# Designing a minibinder against an antibiotic biosynthesis monooxygenase

The target is an antibiotic biosynthesis monooxygenase from Actinomycetes, or possibly one domain of it. Its binding site consists mainly of two strands, with helices and loops alongside.

Target sequence: MICASKEEAEIVERHLPRHIELTRAEPGCLHFEVLPTPGGRVWTVEERFVDGAAFGAHQRRVEHSEWGQVTAGIERSYTVEKSARFEGAR

Starting binder, 94 residues: SIKLTLEDEMTLEEFREDALKNYGISEENFEKILEAIKGYLVVSVSYTLVKLGDNYYLIVKVEIEDKDGNESEPELNFPISKEDYEKIKKYYLF

Modelled complex:
């Protein structure tokens, strides 16, 4: 999460603790870690969910949450990692 | 950045459907991915969205292992439209 201003960073700091608490309580959430970086405007997030259905439920909760509403305008940069087990074709 | 991991393991067919349907990767570009992973065990697939000025990219990084257990992460960079970039980004809230 990449804040463009001190005002955006203050919103994140105020609302983040409850968002973490609620996310970690979700049945399919395996890991949810949010760490500030030096400068106080960027947070790194690592999140793991048991499957796509669990992540989908999380997405719906976030969309309708206070966190989702007050942070909707704040820039996010995503990497999505999906587990696999298969051999590449010959 | 925000790193999301889904722990359920994809098959090759599930990977193909996900790449083509959810990330807008063309069949031609998917064949490039298949060539890069040919003969290896695939253990994860990572998608990263990148915006550089007015240009948009999808980076696909694949974690693979050979028969001896040596690991590598081939990375393919595909230009994408702004429309596809915004569509993919919209589905990932944290």
């Amino acid at each position: 999460m990449i804040c463009a201003s001190k005002e955006e960073a203050e919103i994140v700091e105020r609302h983040l603790p409850r968002h973490i608490e609620l996310t970690r309580a979700e049945p399919g959430c395996l890991h949810f870690e949010v760490l500030p970086t030096p400068g106080g405007r960027v947070w790194t997030v690592e999140e793991r969910f048991v499957d796509g259905a669990a992540f989908g439920a999380h997405q719906r909760r976030v969309e309708h949450s206070e966190w989702g509403q007050v942070t909707a305008g704040i820039e996010r940069s995503y990497t999505v990692e999906k587990s696999a087990r298969f051999e590449g074709a010959r | 950045s925000i790193k999301l991991t889904l722990e359920d393991e994809m098959t090759l067919e599930e990977f193909r459907e996900d790449a083509l349907k959810n990330y807008g990767i063309s069949e031609e570009n998917f064949e490039k991915i298949l060539e890069a992973i040919k003969g290896y065990l695939v253990v994860s697939v990572s998608y990263t969205l990148v915006k550089l000025g007015d240009n948009y990219y999808l980076i696909v990084k694949v974690e693979i292992e050979d028969k001896d257990g040596n690991e590598s992460e081939p990375e393919l960079n595909f230009p994408i439209s702004k429309e596809d970039y915004e569509k993919i980004k919209k589905y990932y809230l944290f």

The binder's first strand lies between the target strands around Glu47 and Glu81, pairing with both. Its second strand runs along the target from Val80 to Gly88, and its tail rests against the target's helices.

All structures here are computed, and every binding outcome is a prediction drawn from a modelled interface, not a measurement. Each variant is built from and compared with the template, the best design so far. Substituted positions always belong to the binder.

## The first strand and nearby helix

Q: Leu12, in the binder's first helix, packs against target Phe86. What happens with glutamine in its place?

A: Predicted affinity holds steady. Gln12 still touches Phe86, so this contact seems not to need a hydrophobic residue.

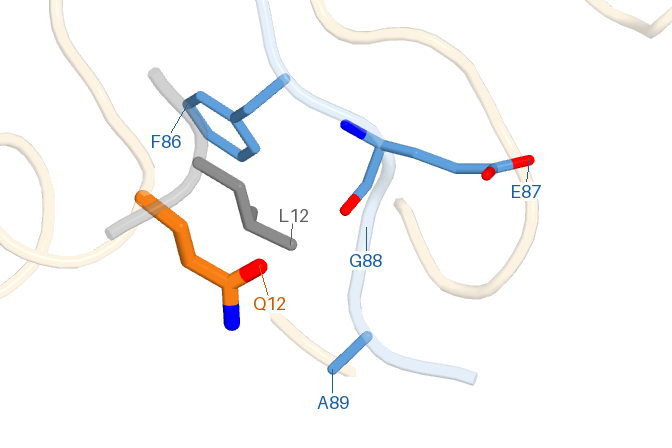
Glutamine in place of Leu12 near target Phe86, with the old side chain gray, the new one orange and target residues blue. The close-ups each come from a single predicted structure, whose polar contacts are dashed; the text goes by what most predictions agree on, which may be fewer bonds.

Q: First-strand Leu4 sits against target Glu47, Phe49, Phe55 and Val80, while loop residue Asp8 meets target Val50 and Asp51. What about glutamine in place of Leu4 and asparagine in place of Asp8?

A: Predicted affinity falls sharply, and no reliable binding arrangement emerges. Burying an amide among mostly nonpolar neighbours at position 4 is a plausible cause, though Asn8 may contribute.

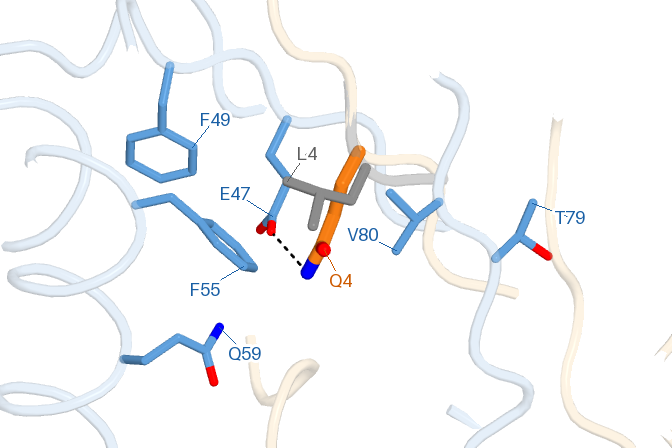
Glutamine in place of Leu4, with target Glu47, Phe49, Phe55 and Val80.

Q: Leu6 touches target Phe55 from the first strand, and Leu12 touches target Phe86. What follows from isoleucine in place of Leu6 and glutamate in place of Leu12?

A: The predicted effect is positive, and this variant becomes the template. Ile6 keeps Phe55 and adds target Asp51 and Lys82. Glu12 stays on Phe86, joined by binder Ile37. Isoleucine's branched shape suits strands and may fit better here, but neither substitution is tested alone.

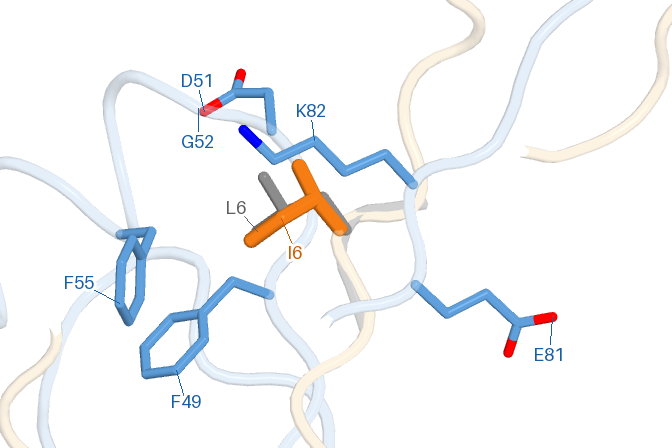
Isoleucine in place of Leu6, with target Asp51, Phe55 and Lys82.

Q: Leu4 occupies its largely nonpolar pocket, second-strand Tyr40 pairs with target Gly88, and tail residue Leu93 touches target Val62 and Glu63. How does the binder fare with asparagine in place of Leu4, tryptophan in place of Tyr40 and isoleucine in place of Leu93?

A: The predicted effect is strongly negative. All three keep their contacts, and Asn4 adds a hydrogen bond to target Glu47. That bond may not repay the loss of hydrophobic packing, although the other substitutions could share the blame.

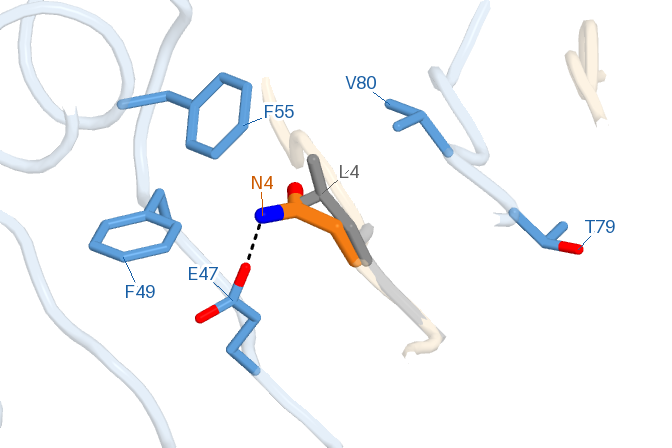
Asparagine in place of Leu4, with target Glu47, Phe49, Phe55 and Val80.

## The tail and the loop after the first strand

Q: In the tail, Tyr92 lies against target Phe55, Tyr78 and Val80. What does phenylalanine in its place do?

A: Predicted affinity drops steeply. Phe92 keeps those neighbours and the backbone hydrogen bond to Tyr78, while binder Glu7 loses a bond to target Ser83. Only a hydroxyl is removed, and the contacts do not explain so large a fall.

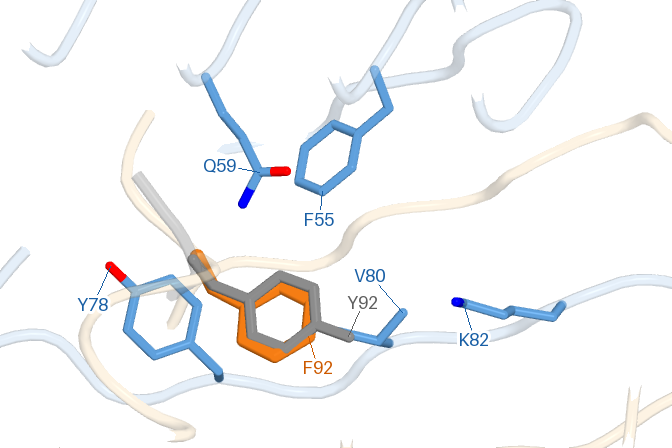
Phenylalanine in place of Tyr92, with target Phe55, Tyr78 and Val80.

Q: Loop residue Glu9 forms a salt bridge with target Arg85, Glu12 touches target Phe86, and terminal Phe94 nestles among target Met1, Phe32, Val45, Trp67 and Arg76. What comes of lysine in place of Glu9, aspartate in place of Glu12 and valine in place of Phe94?

A: The predicted effect is neutral, and the template stays. Lys9 gives up the bridge and touches target Ser83 and Ala84, while Asp12 keeps Phe86. Val94 now packs only against target Glu47, though its backbone still bonds to Trp67. The bridge and the terminal ring appear dispensable, unless the substitutions offset one another.

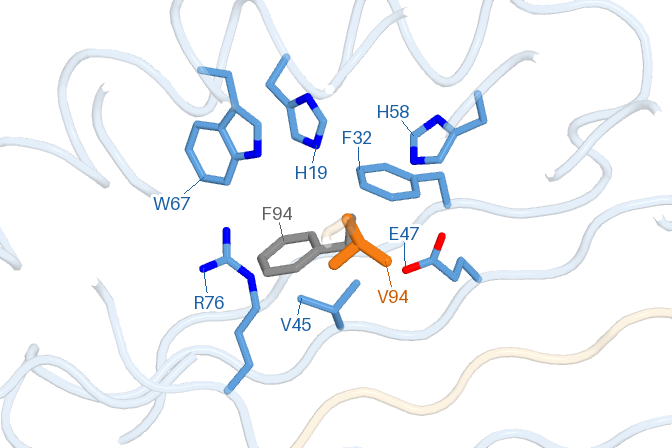
Valine in place of Phe94, with target Phe32, Val45, Glu47, Trp67 and Arg76.

Q: Glu7 bridges to target Arg48 and pairs with the backbone of target Phe49, while Glu9 bridges to target Arg85. What about proline in place of Glu7 and glutamine in place of Glu9?

A: The predicted effect is severely negative, with no dependable model of the complex. Proline lacks a backbone NH and restricts the chain, so it may disrupt pairing where the strand ends. The part played by Gln9 is unresolved.

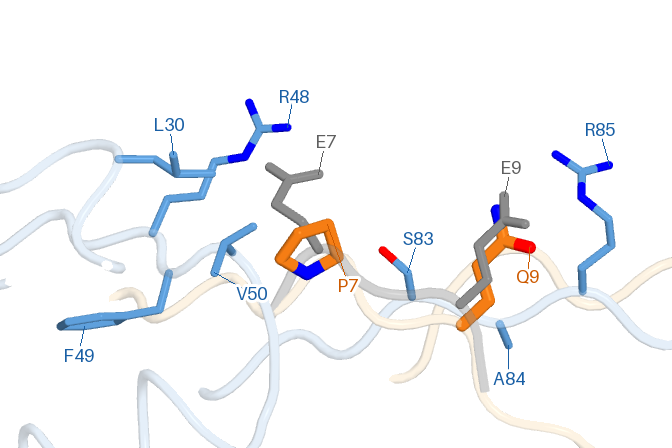
Proline in place of Glu7 and glutamine in place of Glu9, with target Arg48, Phe49 and Arg85.

Q: Glu9 meets target Ala84 and Arg85, Tyr40 pairs with target Gly88, and Leu93 touches target Val62 and Glu63. What happens with tyrosine in place of Glu9, phenylalanine in place of Tyr40 and phenylalanine in place of Leu93?

A: Predicted affinity falls a long way. Tyr9 loses Arg85, Phe40 keeps its pairing, and Phe93 trades Glu63 for target Arg76 and a backbone bond to Tyr78. Lys9 lost the same bridge without a net penalty, so the new rings may be responsible, but none can be singled out.

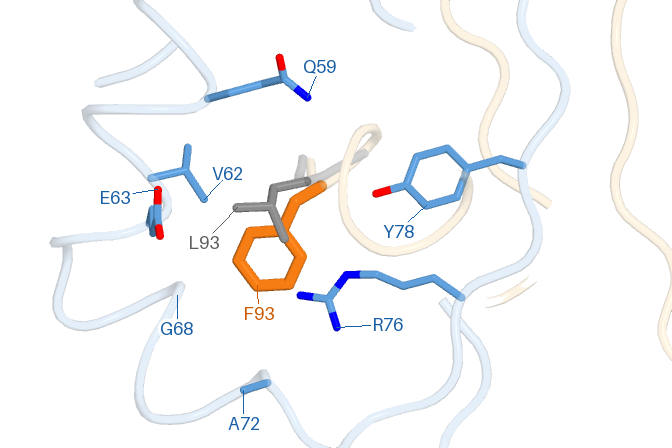
Phenylalanine in place of Leu93, with target Val62, Glu63, Arg76 and Tyr78.

## The first strand and the interface edges

Q: Ile6 packs against target Asp51, Phe55 and Lys82. What does alanine in its place do?

A: There is a large fall in predicted affinity. Ala6 loses that packing and its backbone bond to target Ser83, and neighbouring Glu7 loses target Leu30 and Arg48. New contacts appear along the binder's second strand, but a methyl group seems too small to anchor this end of the first.

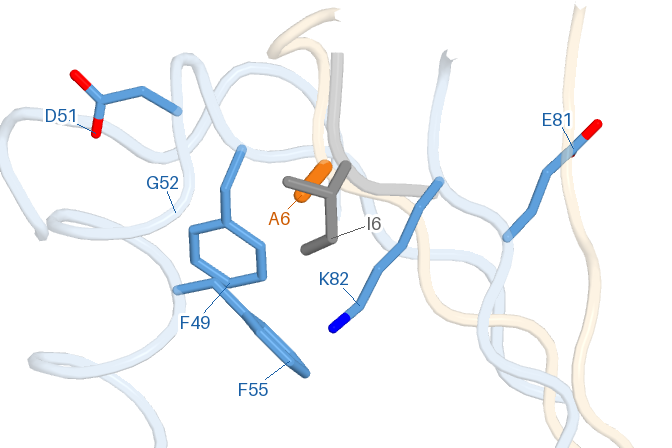
Alanine in place of Ile6, with target Asp51, Phe55 and Lys82.

Q: Ser1 and Tyr91 use their backbones to bond with target Val45 and Gln59 respectively, and Glu7 bridges to target Arg48. What follows from alanine in place of Ser1, glutamine in place of Glu7 and leucine in place of Tyr91?

A: Predicted affinity is essentially unchanged, so the template stands. Both backbone bonds survive, and Gln7 hydrogen-bonds to Arg48. A charge at position 7 appears optional.

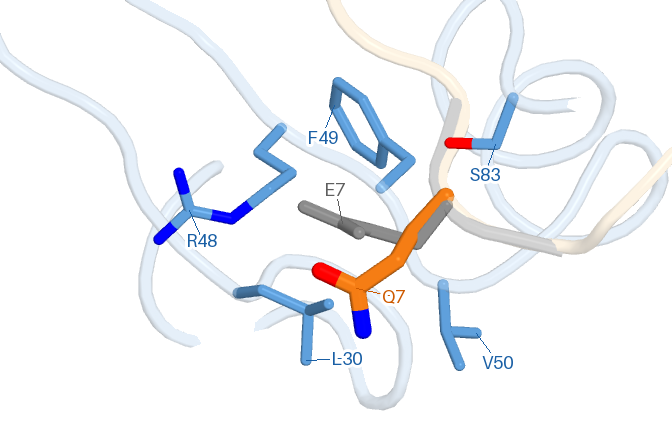
Glutamine in place of Glu7, with target Leu30, Arg48 and Val50.

Q: Lys38, in a loop, rests against target Arg90. What about asparagine in its place?

A: The predicted effect is negligible. Asn38 only grazes target Gly88, Ala89 and Arg90, suggesting that this edge contact contributes little.

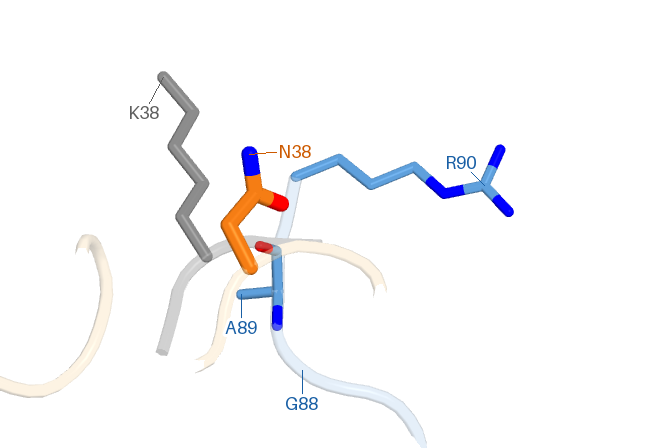
Asparagine in place of Lys38, with target Gly88, Ala89 and Arg90.

## Around target Val80

Q: Tyr23, in the first helix, makes only glancing contact with target Val80 and Lys82. What does phenylalanine in its place do?

A: Predicted affinity rises, making this variant the template. Phe23 packs against Val80, and binder Thr5 gains a hydrogen bond to target Glu81. Without its hydroxyl, the ring probably settles more easily against the nonpolar valine.

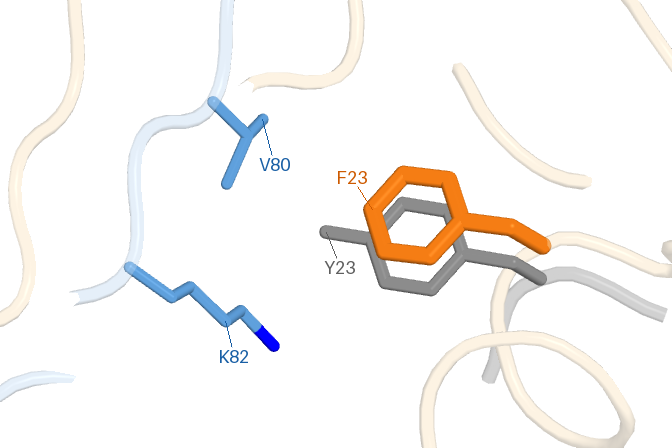
Phenylalanine in place of Tyr23, with target Val80 and Lys82.

Q: Binder loop residue Val50 has no lasting target contact, and Tyr91 bonds to target Gln59. Tyr92 touches target Phe55, Tyr78 and Val80, and now hydrogen-bonds to target Lys82. What comes of proline in place of Val50, lysine in place of Tyr91 and phenylalanine in place of Tyr92?

A: The predicted effect is positive, and all three enter the template. Pro50 has no steady contact either, Lys91 only brushes the target, and Phe92 keeps its packing but loses Lys82. Binder Lys89 and Leu93 gain hydrogen bonds to target Arg76 and Gln59 respectively, perhaps reflecting a better-seated tail. Phe92 alone was strongly unfavorable in an earlier template, so context apparently matters, and no single substitution earns the credit.

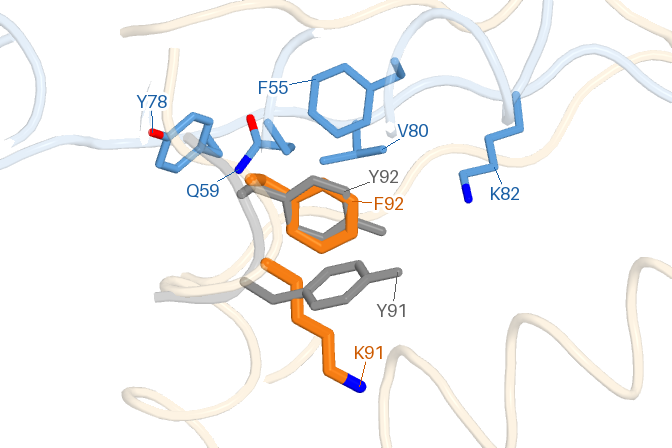
Lysine in place of Tyr91 and phenylalanine in place of Tyr92, with target Phe55, Gln59, Tyr78 and Val80.

## The paired strands and their surroundings

Q: Glu7 packs against target Leu30, Arg48 and Val50. Loop residue Met10 touches target Lys82 and Ala84, and second-strand Val42 touches target Phe86. What happens with tryptophan in place of Glu7, aspartate in place of Met10 and leucine in place of Val42?

A: Predicted affinity plunges, and the binder's placement becomes uncertain. Swapping the nonpolar methionine for a short, charged side chain could be costly, as could crowding at position 7 or 42.

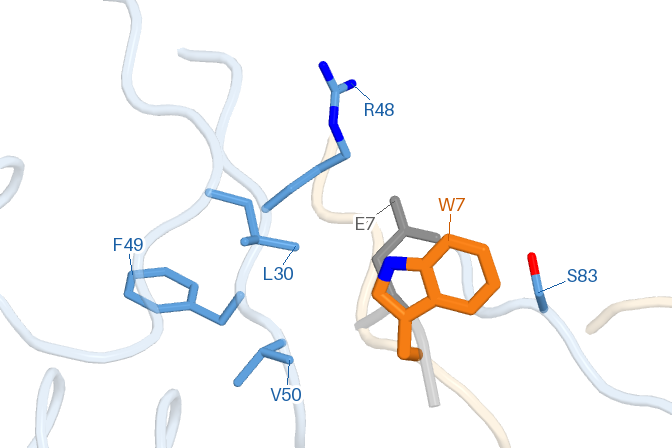
Tryptophan in place of Glu7, with target Leu30, Arg48 and Val50.

Q: Glu7 holds its bridge to target Arg48, and Leu93 now leans on target Arg76. What about phenylalanine in place of Glu7 and isoleucine in place of Leu93?

A: Predicted affinity stays level, and neither is kept. Phe7 loses the bridge but still packs on target Leu30 and Arg48 and pairs with Phe49. Ile93 moves against target Gln59, Val62 and Glu63. Position 7 can apparently accommodate a ring while its backbone pairing holds.

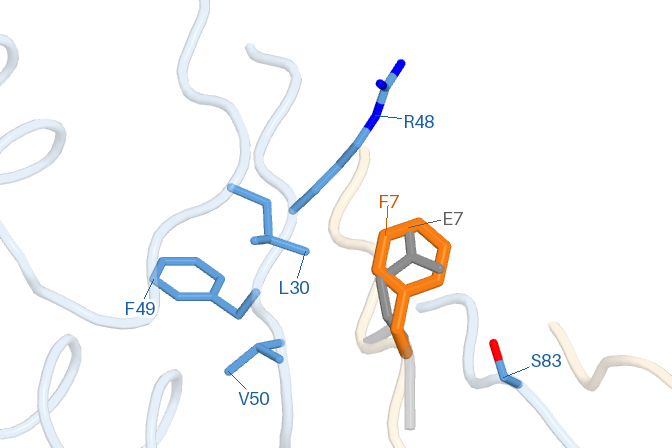
Phenylalanine in place of Glu7, with target Leu30, Arg48 and Phe49.

Q: Glu12 touches target Phe86, and Phe92 touches target Phe55, Tyr78 and Val80. What follows from aspartate in place of Glu12 and tyrosine in place of Phe92?

A: No clear predicted effect appears, and the template remains. Both keep their contacts. Either ring seems acceptable at position 92 in this setting, which argues against Phe92 alone driving the earlier gain.

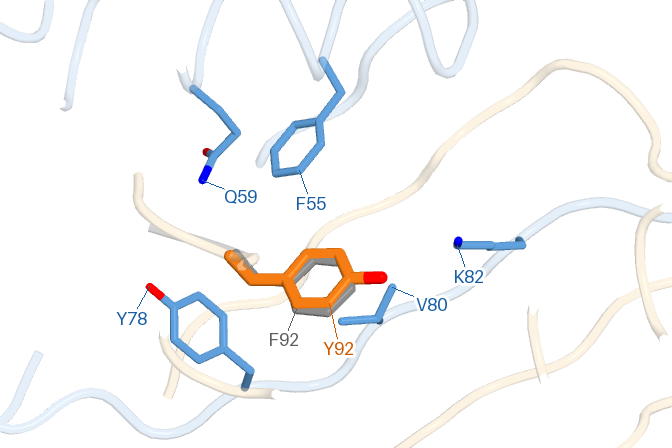
Tyrosine in place of Phe92, with target Phe55, Tyr78 and Val80.

Q: Ile6 pairs with the backbones of target Glu81 and Ser83, and Glu12 lies on target Phe86. How does the binder fare with proline in place of Ile6 and lysine in place of Glu12?

A: The predicted effect is heavily negative, leaving no trustworthy bound structure. Proline probably breaks the strand pairing. Position 12 has tolerated several residues, though lysine is not tested separately.

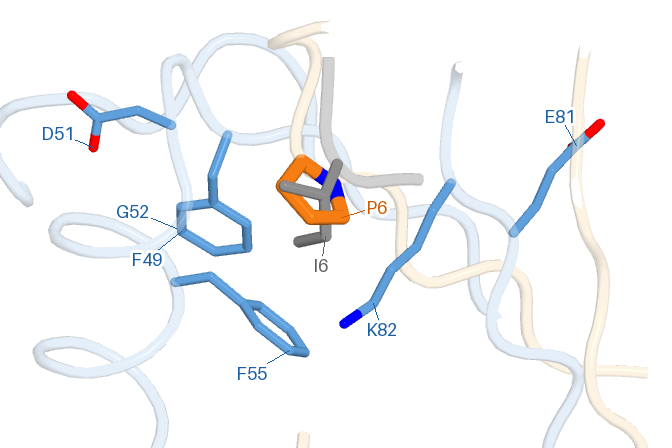
Proline in place of Ile6, with target Phe55, Glu81 and Lys82.

Q: Second-strand Tyr47 both pairs with and packs against target Val80. What does phenylalanine in its place do?

A: Predicted affinity falls, so the template keeps its tyrosine. Phe47 retains the pairing but loses the packing. The hydroxyl may help position this ring, although the contacts do not show how.

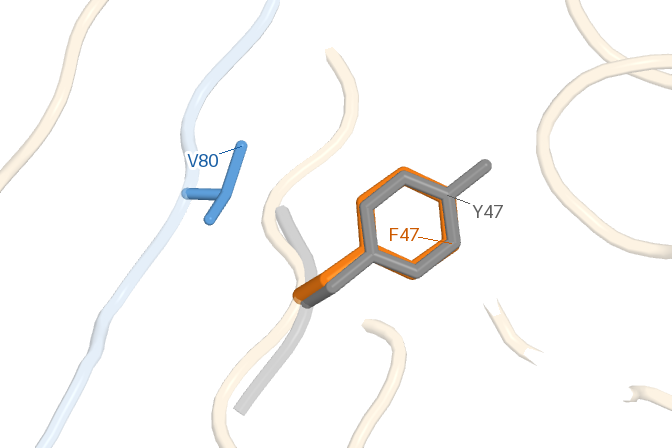
Phenylalanine in place of Tyr47, with target Val80.

## The whole interface

The best design carries Ile6, Glu12, Phe23, Pro50, Lys91 and Phe92. Its interface is modelled with confidence, and its predicted affinity is far above that of the starting binder.

Final sequence: SIKLTIEDEMTEEEFREDALKNFGISEENFEKILEAIKGYLVVSVSYTLPKLGDNYYLIVKVEIEDKDGNESEPELNFPISKEDYEKIKKKFLF

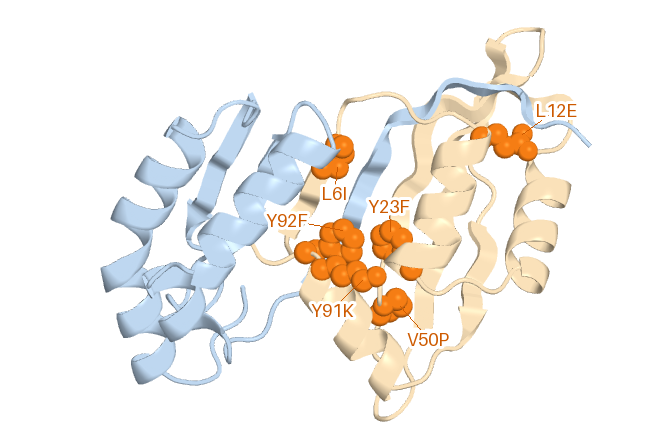
The final complex, with the target pale blue, the binder pale orange and side chains that differ from the start as orange spheres.

The predictions favor a binder whose first strand pairs with both target strands and places sizeable hydrophobic side chains, Leu4 and Ile6, against target Phe55 and its neighbours. Around target Val80 they favor aromatic residues: phenylalanine at binder position 23, tyrosine at 47, and either at 92, depending on context. Binder Met10 and Val42 are best retained, though their individual roles are untested.

Binder positions 12 and 38 look permissive, and the salt bridges from positions 7 and 9 appear optional. The predictions argue against alanine at position 6 and, from combined substitutions only, against polar amides at 4 and proline at 6 or 7.